Side-chain swaps in a nanobody against an archaeal thioredoxin-like protein

The target is a thioredoxin-like fold domain-containing protein from Archaea.

Target sequence: MKIEVLVIGCAKCKRLERNIEQALQELGMEEEIERIEDIEEIKKRGTMRVPILYINGEMKAVGMVPSVEDIKAMLTSASG

Starting nanobody, numbered sequentially along the chain: EVQLVESGGGLVKPGGSLRLSCAASGFTLDGTNSFWFRQAPGKEREFVSAILDDGGTRYADSVKGRFTISRDNAKNSLYLQMNSLRAEDTAVYYCVTTAYGPYSSPEYWGQGTLVTVSS

All structures and binding outcomes here are computed predictions, not experimental measurements.

Trial 1. What happens when the binder's Arg58 goes to Lys in CDR2 and Tyr100 to Phe in CDR3?

Result: The pair is predicted to improve binding. Arg58 hydrogen-bonds to the backbone of target Ile8 and rests on target Ile39, whereas Lys58 lies against Ile8. Phe100 only grazes target Lys12, which the tyrosine leans on. These contacts do not readily explain the gain, but both swaps carry forward into the incumbent, the best design so far.

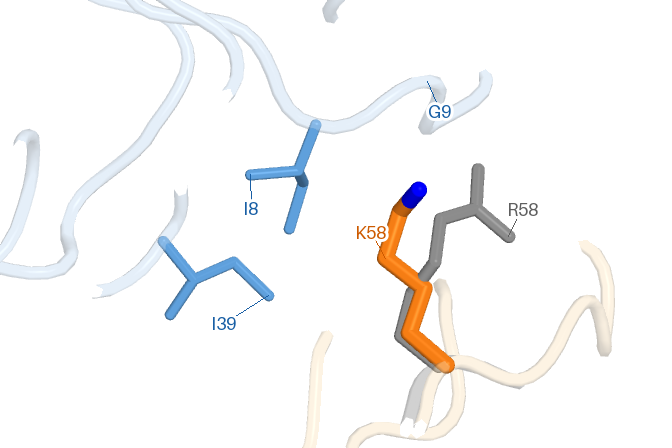
Arg58 to Lys, with the old side chain gray, the new one orange, and target Ile8, Gly9 and Ile39 blue. Here and below, any dashes link polar atoms that lie close in one sampled model; the description keeps to bonds found in a majority of the models.

Trial 2. How about Phe35 to Asp in CDR1, with Ser104 to Tyr in CDR3?

Result: A large predicted loss. Phe35 covers target Ile8 and Met48, while aspartate scarcely reaches Met48. Tyr104 gives up the serine's hydrogen bond to target Arg49. A charge beside a greasy patch is probably costly, though either swap could be responsible.

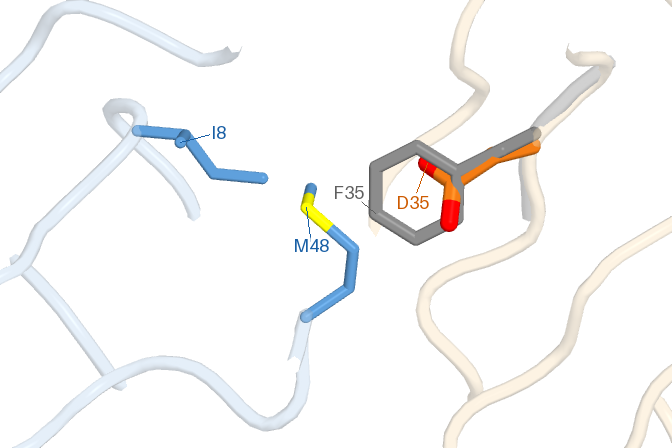
Phe35 to Asp, beside target Ile8 and Met48.

Trial 3. What does Thr98 to Val do in CDR3?

Result: It is expected to enhance affinity, and Val98 joins the incumbent. Threonine sits against target Arg49, and valine engages target Met48 as well. Trading a hydroxyl for a methyl keeps the branched shape and probably suits the nonpolar methionine better.

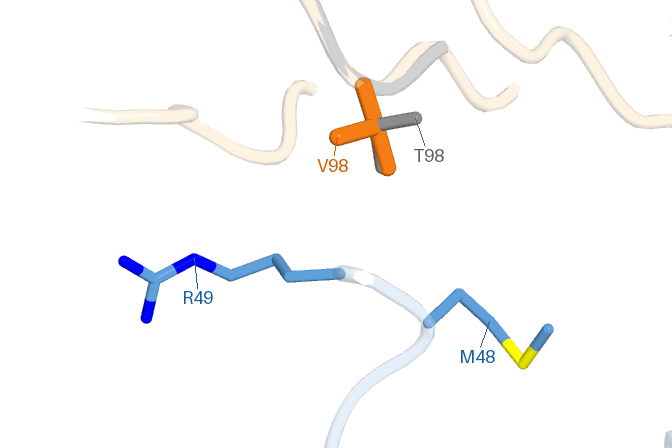
Thr98 to Val, with target Met48 and Arg49.

Trial 4. Suppose Lys58 goes to Tyr and, in CDR3, Ser105 to Trp?

Result: The predicted effect is strongly negative. In the incumbent, Lys58 both touches target Ile8 and hydrogen-bonds to its backbone, but tyrosine only brushes that loop. Trp105 keeps a backbone hydrogen bond to target Arg49, yet loses the serine's side-chain bond to it and the contact with target Gly63.

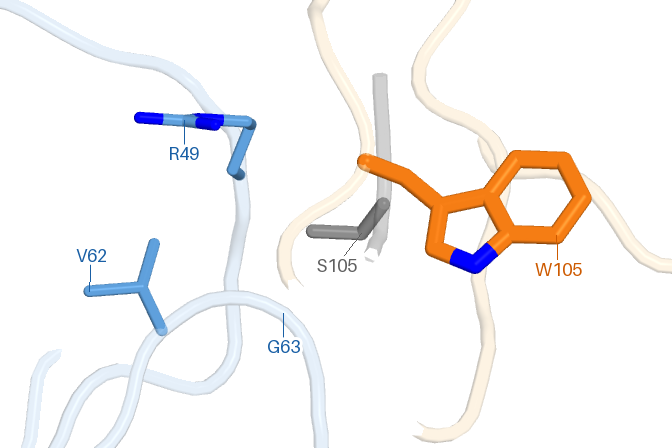
Ser105 to Trp, near target Arg49, Val62 and Gly63.

Trial 5. What follows from Phe35 to Thr with Ser105 to Tyr?

Result: These swaps are predicted to be very damaging. The short Thr35 leaves target Ile8 and hardly meets target Met48. Tyr105 lies against target Arg49 without the serine's side-chain hydrogen bond. Nearby, binder Phe37 also loses Met48, suggesting that this hydrophobic patch is less well covered.

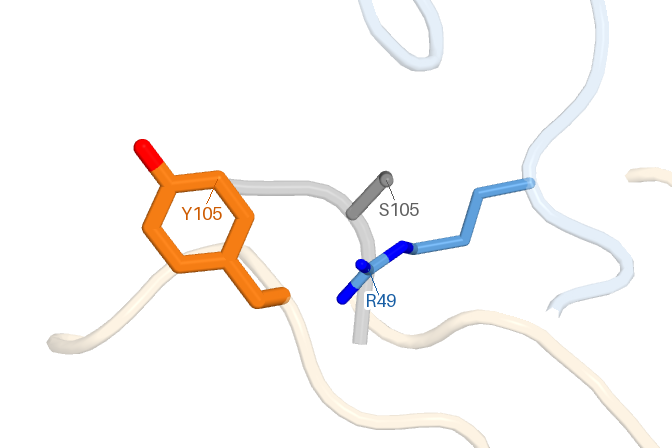
Ser105 to Tyr beside target Arg49, with the old binder laid onto the new pose.

Trial 6. How does Asp53 to Val fare in CDR2?

Result: It is predicted to impair binding severely. Asp53 nestles against target Cys10 and Ala11, hydrogen-bonds to the backbone of target Ala11 and Lys12, and forms a salt bridge with that lysine. Valine's side chain can make none of these polar links, which may explain the loss, although the variant cannot be placed reliably on the target.

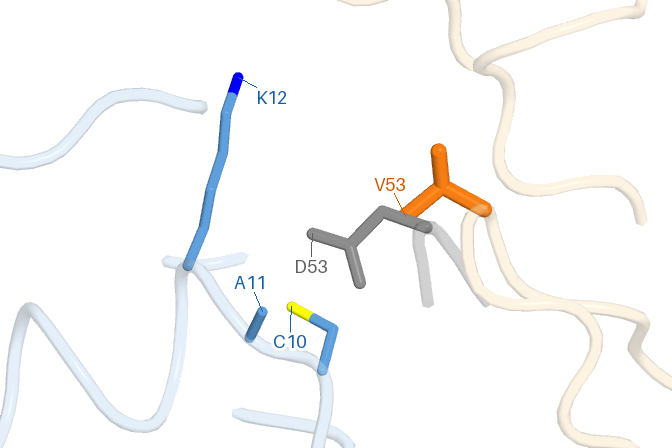
Asp53 to Val, with target Cys10, Ala11 and Lys12.

Trial 7. And Asp53 to Glu, together with Phe100 to Gly?

Result: Affinity is expected to fall sharply. Glutamate keeps the charge and the bond to target Ala11, but loses both the hydrogen bond and the salt bridge to target Lys12, perhaps because it is too long. Gly100 also removes the ring that meets target Lys12 and Gly63, so the blame cannot be divided.

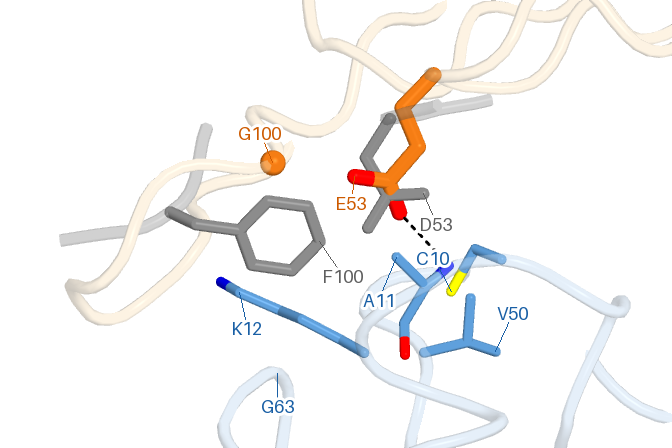
Asp53 to Glu and Phe100 to Gly, with target Ala11, Lys12 and Gly63.

Trial 8. What of Asn33 to Lys in CDR1, plus Lys58 to Met?

Result: A heavy predicted loss. Asn33 lightly touches target Ile8, Cys10 and Val50, and Lys58 bonds to the Ile8 backbone. Methionine has no amine to supply that bond, but the variant's modelled position is too uncertain to show the cause.

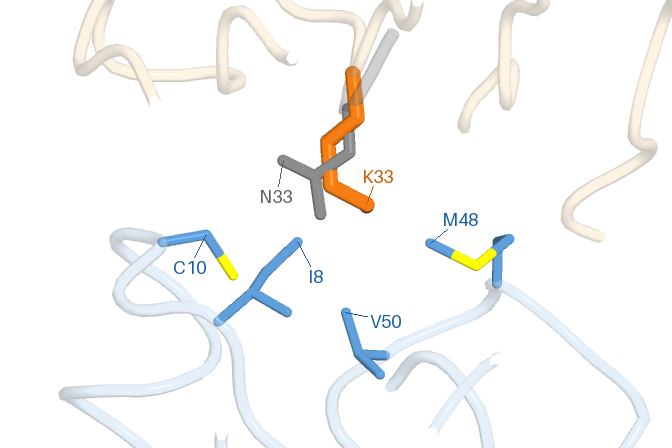
Asn33 to Lys, among target Ile8, Cys10, Met48 and Val50.

Trial 9. What does Leu52 to Gly do in CDR2?

Result: It is expected to reduce affinity. Leucine presses against target Ile8 and Cys10, which glycine can only skim. Binder Asn33 picks up contacts with both, apparently too little to replace the leucine, and binder Lys58 loses its hydrogen bond.

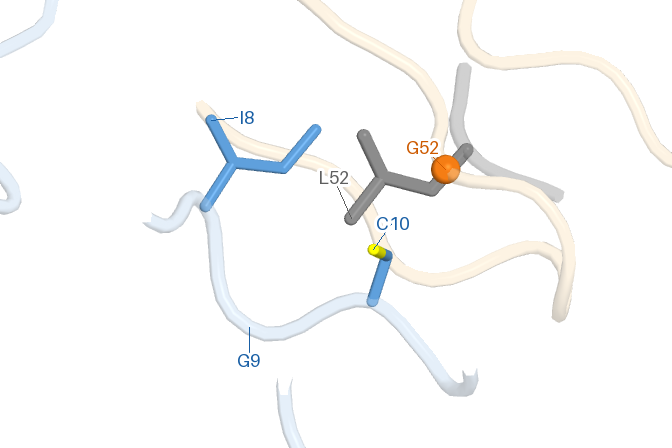
Leu52 to Gly, beside target Ile8, Gly9 and Cys10.

Trial 10. How do Phe35 to Ile and Val98 to Gln fare?

Result: The predicted effect is strongly negative. Ile35 holds target Met48 but loses target Ile8. Gln98 gains a hydrogen bond to the backbone of target Val50 while letting go of Met48. The new bond seems a poor exchange for the nonpolar contacts.

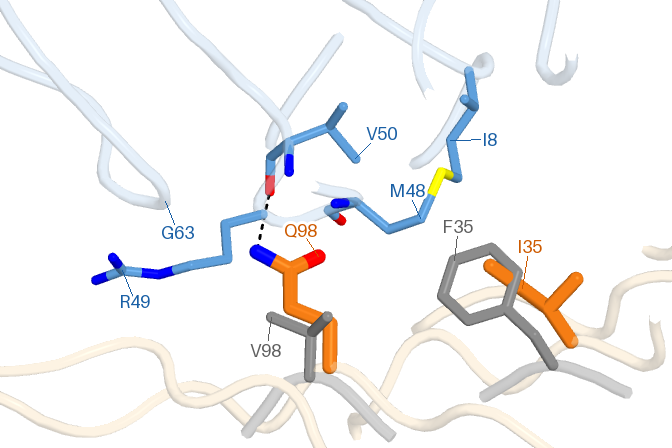
Val98 to Gln and Phe35 to Ile, with target Ile8, Met48, Arg49 and Val50.

Trial 11. What about Glu107 to Gln in CDR3?

Result: The swap is predicted to be tolerated, with little change, and the incumbent keeps Glu107. Both residues hydrogen-bond to target Thr47 and the backbone of target Met48, and both lie along target Arg49. Hydrogen bonding appears to matter more here than charge.

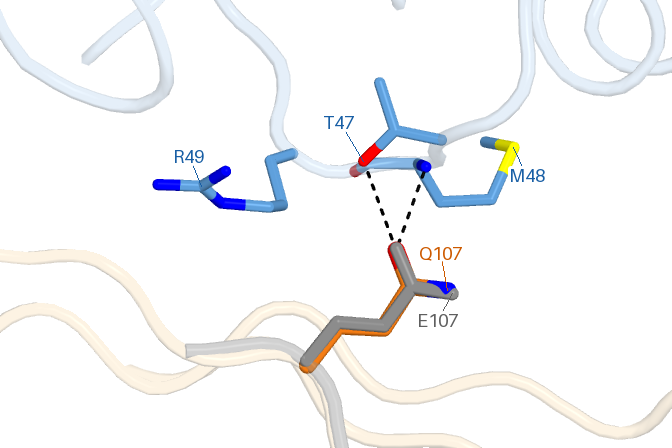
Glu107 to Gln, with target Thr47, Met48 and Arg49.

Trial 12. Suppose Asn33 goes to Ser and Phe35 to Met?

Result: The pair is predicted to impair binding greatly. Ser33, like the asparagine, makes only glancing contact. Met35 reaches target Ile39 and Met48 but abandons target Ile8, so hydrophobic character alone may not replace the ring. Binder Asp53 also loses its polar links to target Lys12.

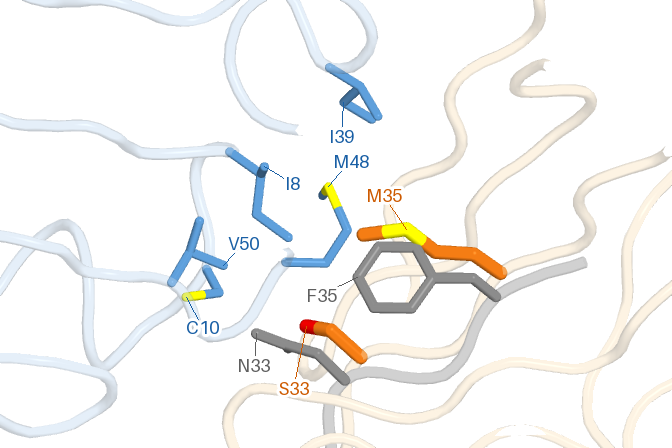
Phe35 to Met and Asn33 to Ser, with target Ile8, Cys10, Ile39 and Met48.

Trial 13. What comes of Asn33 to Val with Asp54 to Ile in CDR2?

Result: A large predicted loss. Val33 stays loosely engaged, and Ile54 settles on target Ala11, which Asp54 only brushes. However, binder Asp53 loses Ala11 and its bond to the backbone of target Lys12. The new contact may come at its neighbour's expense.

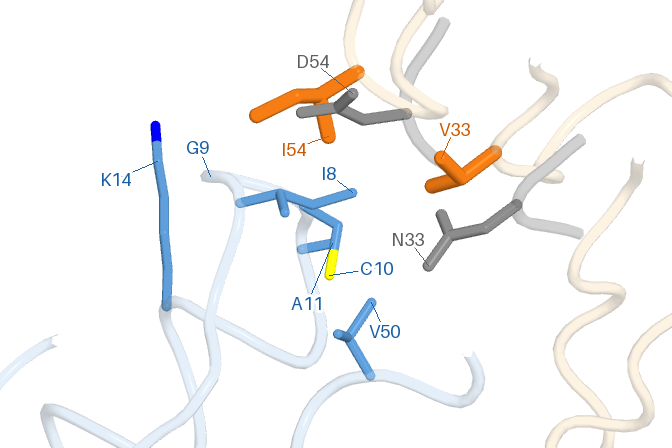
Asp54 to Ile and Asn33 to Val, near target Ile8, Cys10, Ala11 and Lys14.

Trial 14. How about Phe100 to Tyr and Pro106 to Ser, both in CDR3?

Result: The pair is predicted to be advantageous, and both swaps enter the incumbent. Tyr100 keeps the ring's contacts with target Lys12 and Gly63, and its hydroxyl bonds to the backbone of target Val50. Ser106 grazes target Arg49, where proline has no lasting contact, and the backbone of binder Gly31 gains a bond to Lys12. The tyrosine lacks its Val50 bond in the starting design, so removing proline may help the loop settle, though neither swap is tested alone.

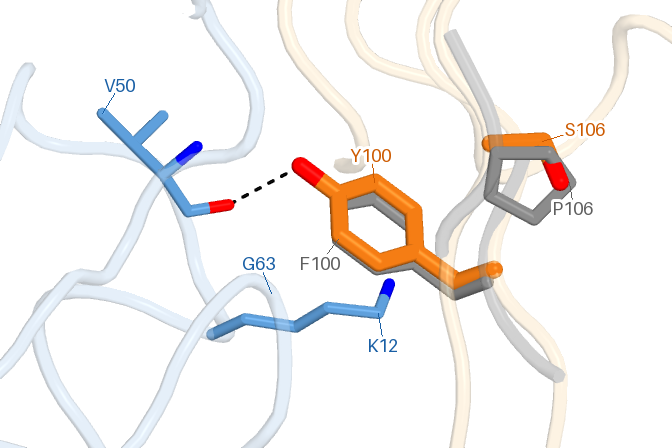
Phe100 to Tyr and Pro106 to Ser, with target Lys12, Val50 and Gly63.

Trial 15. What follows from Val98 to His and Glu107 to Ile?

Result: The predicted effect is negative. His98 meets target Arg49 and Val50 but leaves target Met48, as does binder Phe35. Ile107 still touches Met48 and Arg49, but cannot make glutamate's hydrogen bonds to target Thr47 and the Met48 backbone.

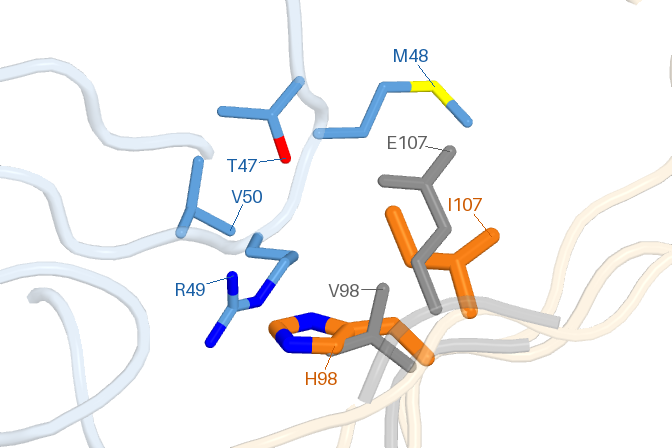
Glu107 to Ile and Val98 to His, along target Thr47 through Val50.

Trial 16. What happens with Asp53 to Leu and Asp54 to Lys?

Result: They are expected to reduce affinity. Leu53 rests on target Cys10 and Lys12, and Lys54 on target Ala11. This packing apparently fails to make up for the hydrogen bonds and salt bridge of Asp53.

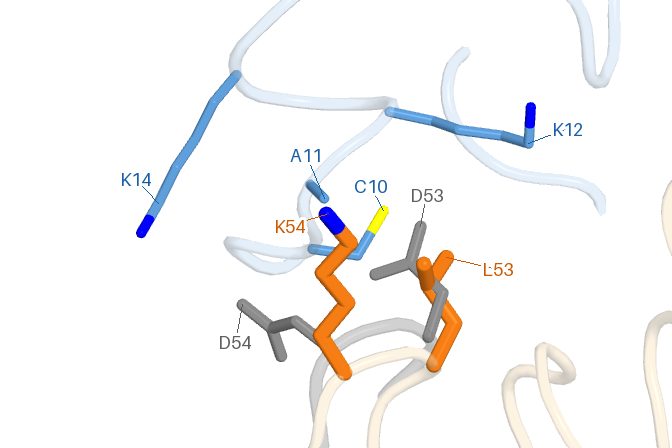
Asp53 to Leu and Asp54 to Lys, with target Cys10, Ala11, Lys12 and Lys14.

Trial 17. How do Lys58 to Leu and Ser105 to Tyr fare?

Result: They are predicted to be highly damaging. Leu58 loses the bond to the backbone of target Ile8. Tyr105 contacts target Arg49 and Gly63 but lacks the serine's side-chain bond. Binder Asp53 and Tyr100 also loosen their hold on target Lys12.

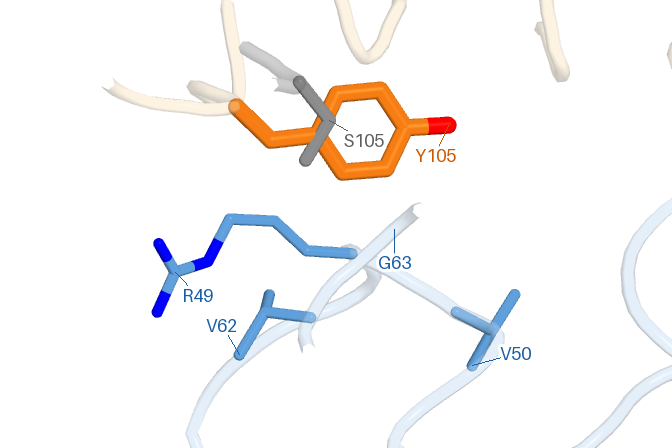
Ser105 to Tyr, among target Arg49, Val50, Val62 and Gly63.

The best design overall comes from trial 14 and is predicted to bind far better than the start. It carries Arg58 to Lys, Thr98 to Val and Pro106 to Ser, with position 100 back at tyrosine.

Final sequence: EVQLVESGGGLVKPGGSLRLSCAASGFTLDGTNSFWFRQAPGKEREFVSAILDDGGTKYADSVKGRFTISRDNAKNSLYLQMNSLRAEDTAVYYCVTVAYGPYSSSEYWGQGTLVTVSS

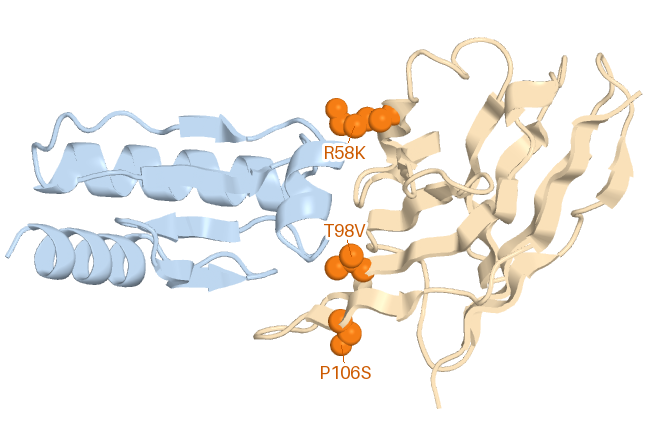
The final complex, with the target pale blue, the binder pale orange, and side chains that differ from the start as orange spheres.

What, then, does this target want? The predictions favor hydrophobic cover for its Ile8, Cys10 and Met48, supplied by the binder's aromatic Phe35, aliphatic Leu52 and compact Val98. The binder's framework residues Phe37, Phe47 and Trp109, never varied here, extend the contact to the target helix bearing Ile39, Glu40 and Lys43.

Around that core, they favor well-placed polar groups on the binder: a short, acidic Asp53 for target Ala11 and Lys12, Lys58 for the backbone of target Ile8, Tyr100 for that of target Val50, and a small Ser105 for target Arg49. Either glutamate or glutamine at binder position 107 serves target Thr47 and Met48.

The predictions argue against removing the side chain of binder Leu52 or making position 53 hydrophobic. They also disfavor replacing binder Phe35 or Asn33, or putting a large polar residue at 98 or a bulky ring at 105, although that evidence comes only from paired swaps.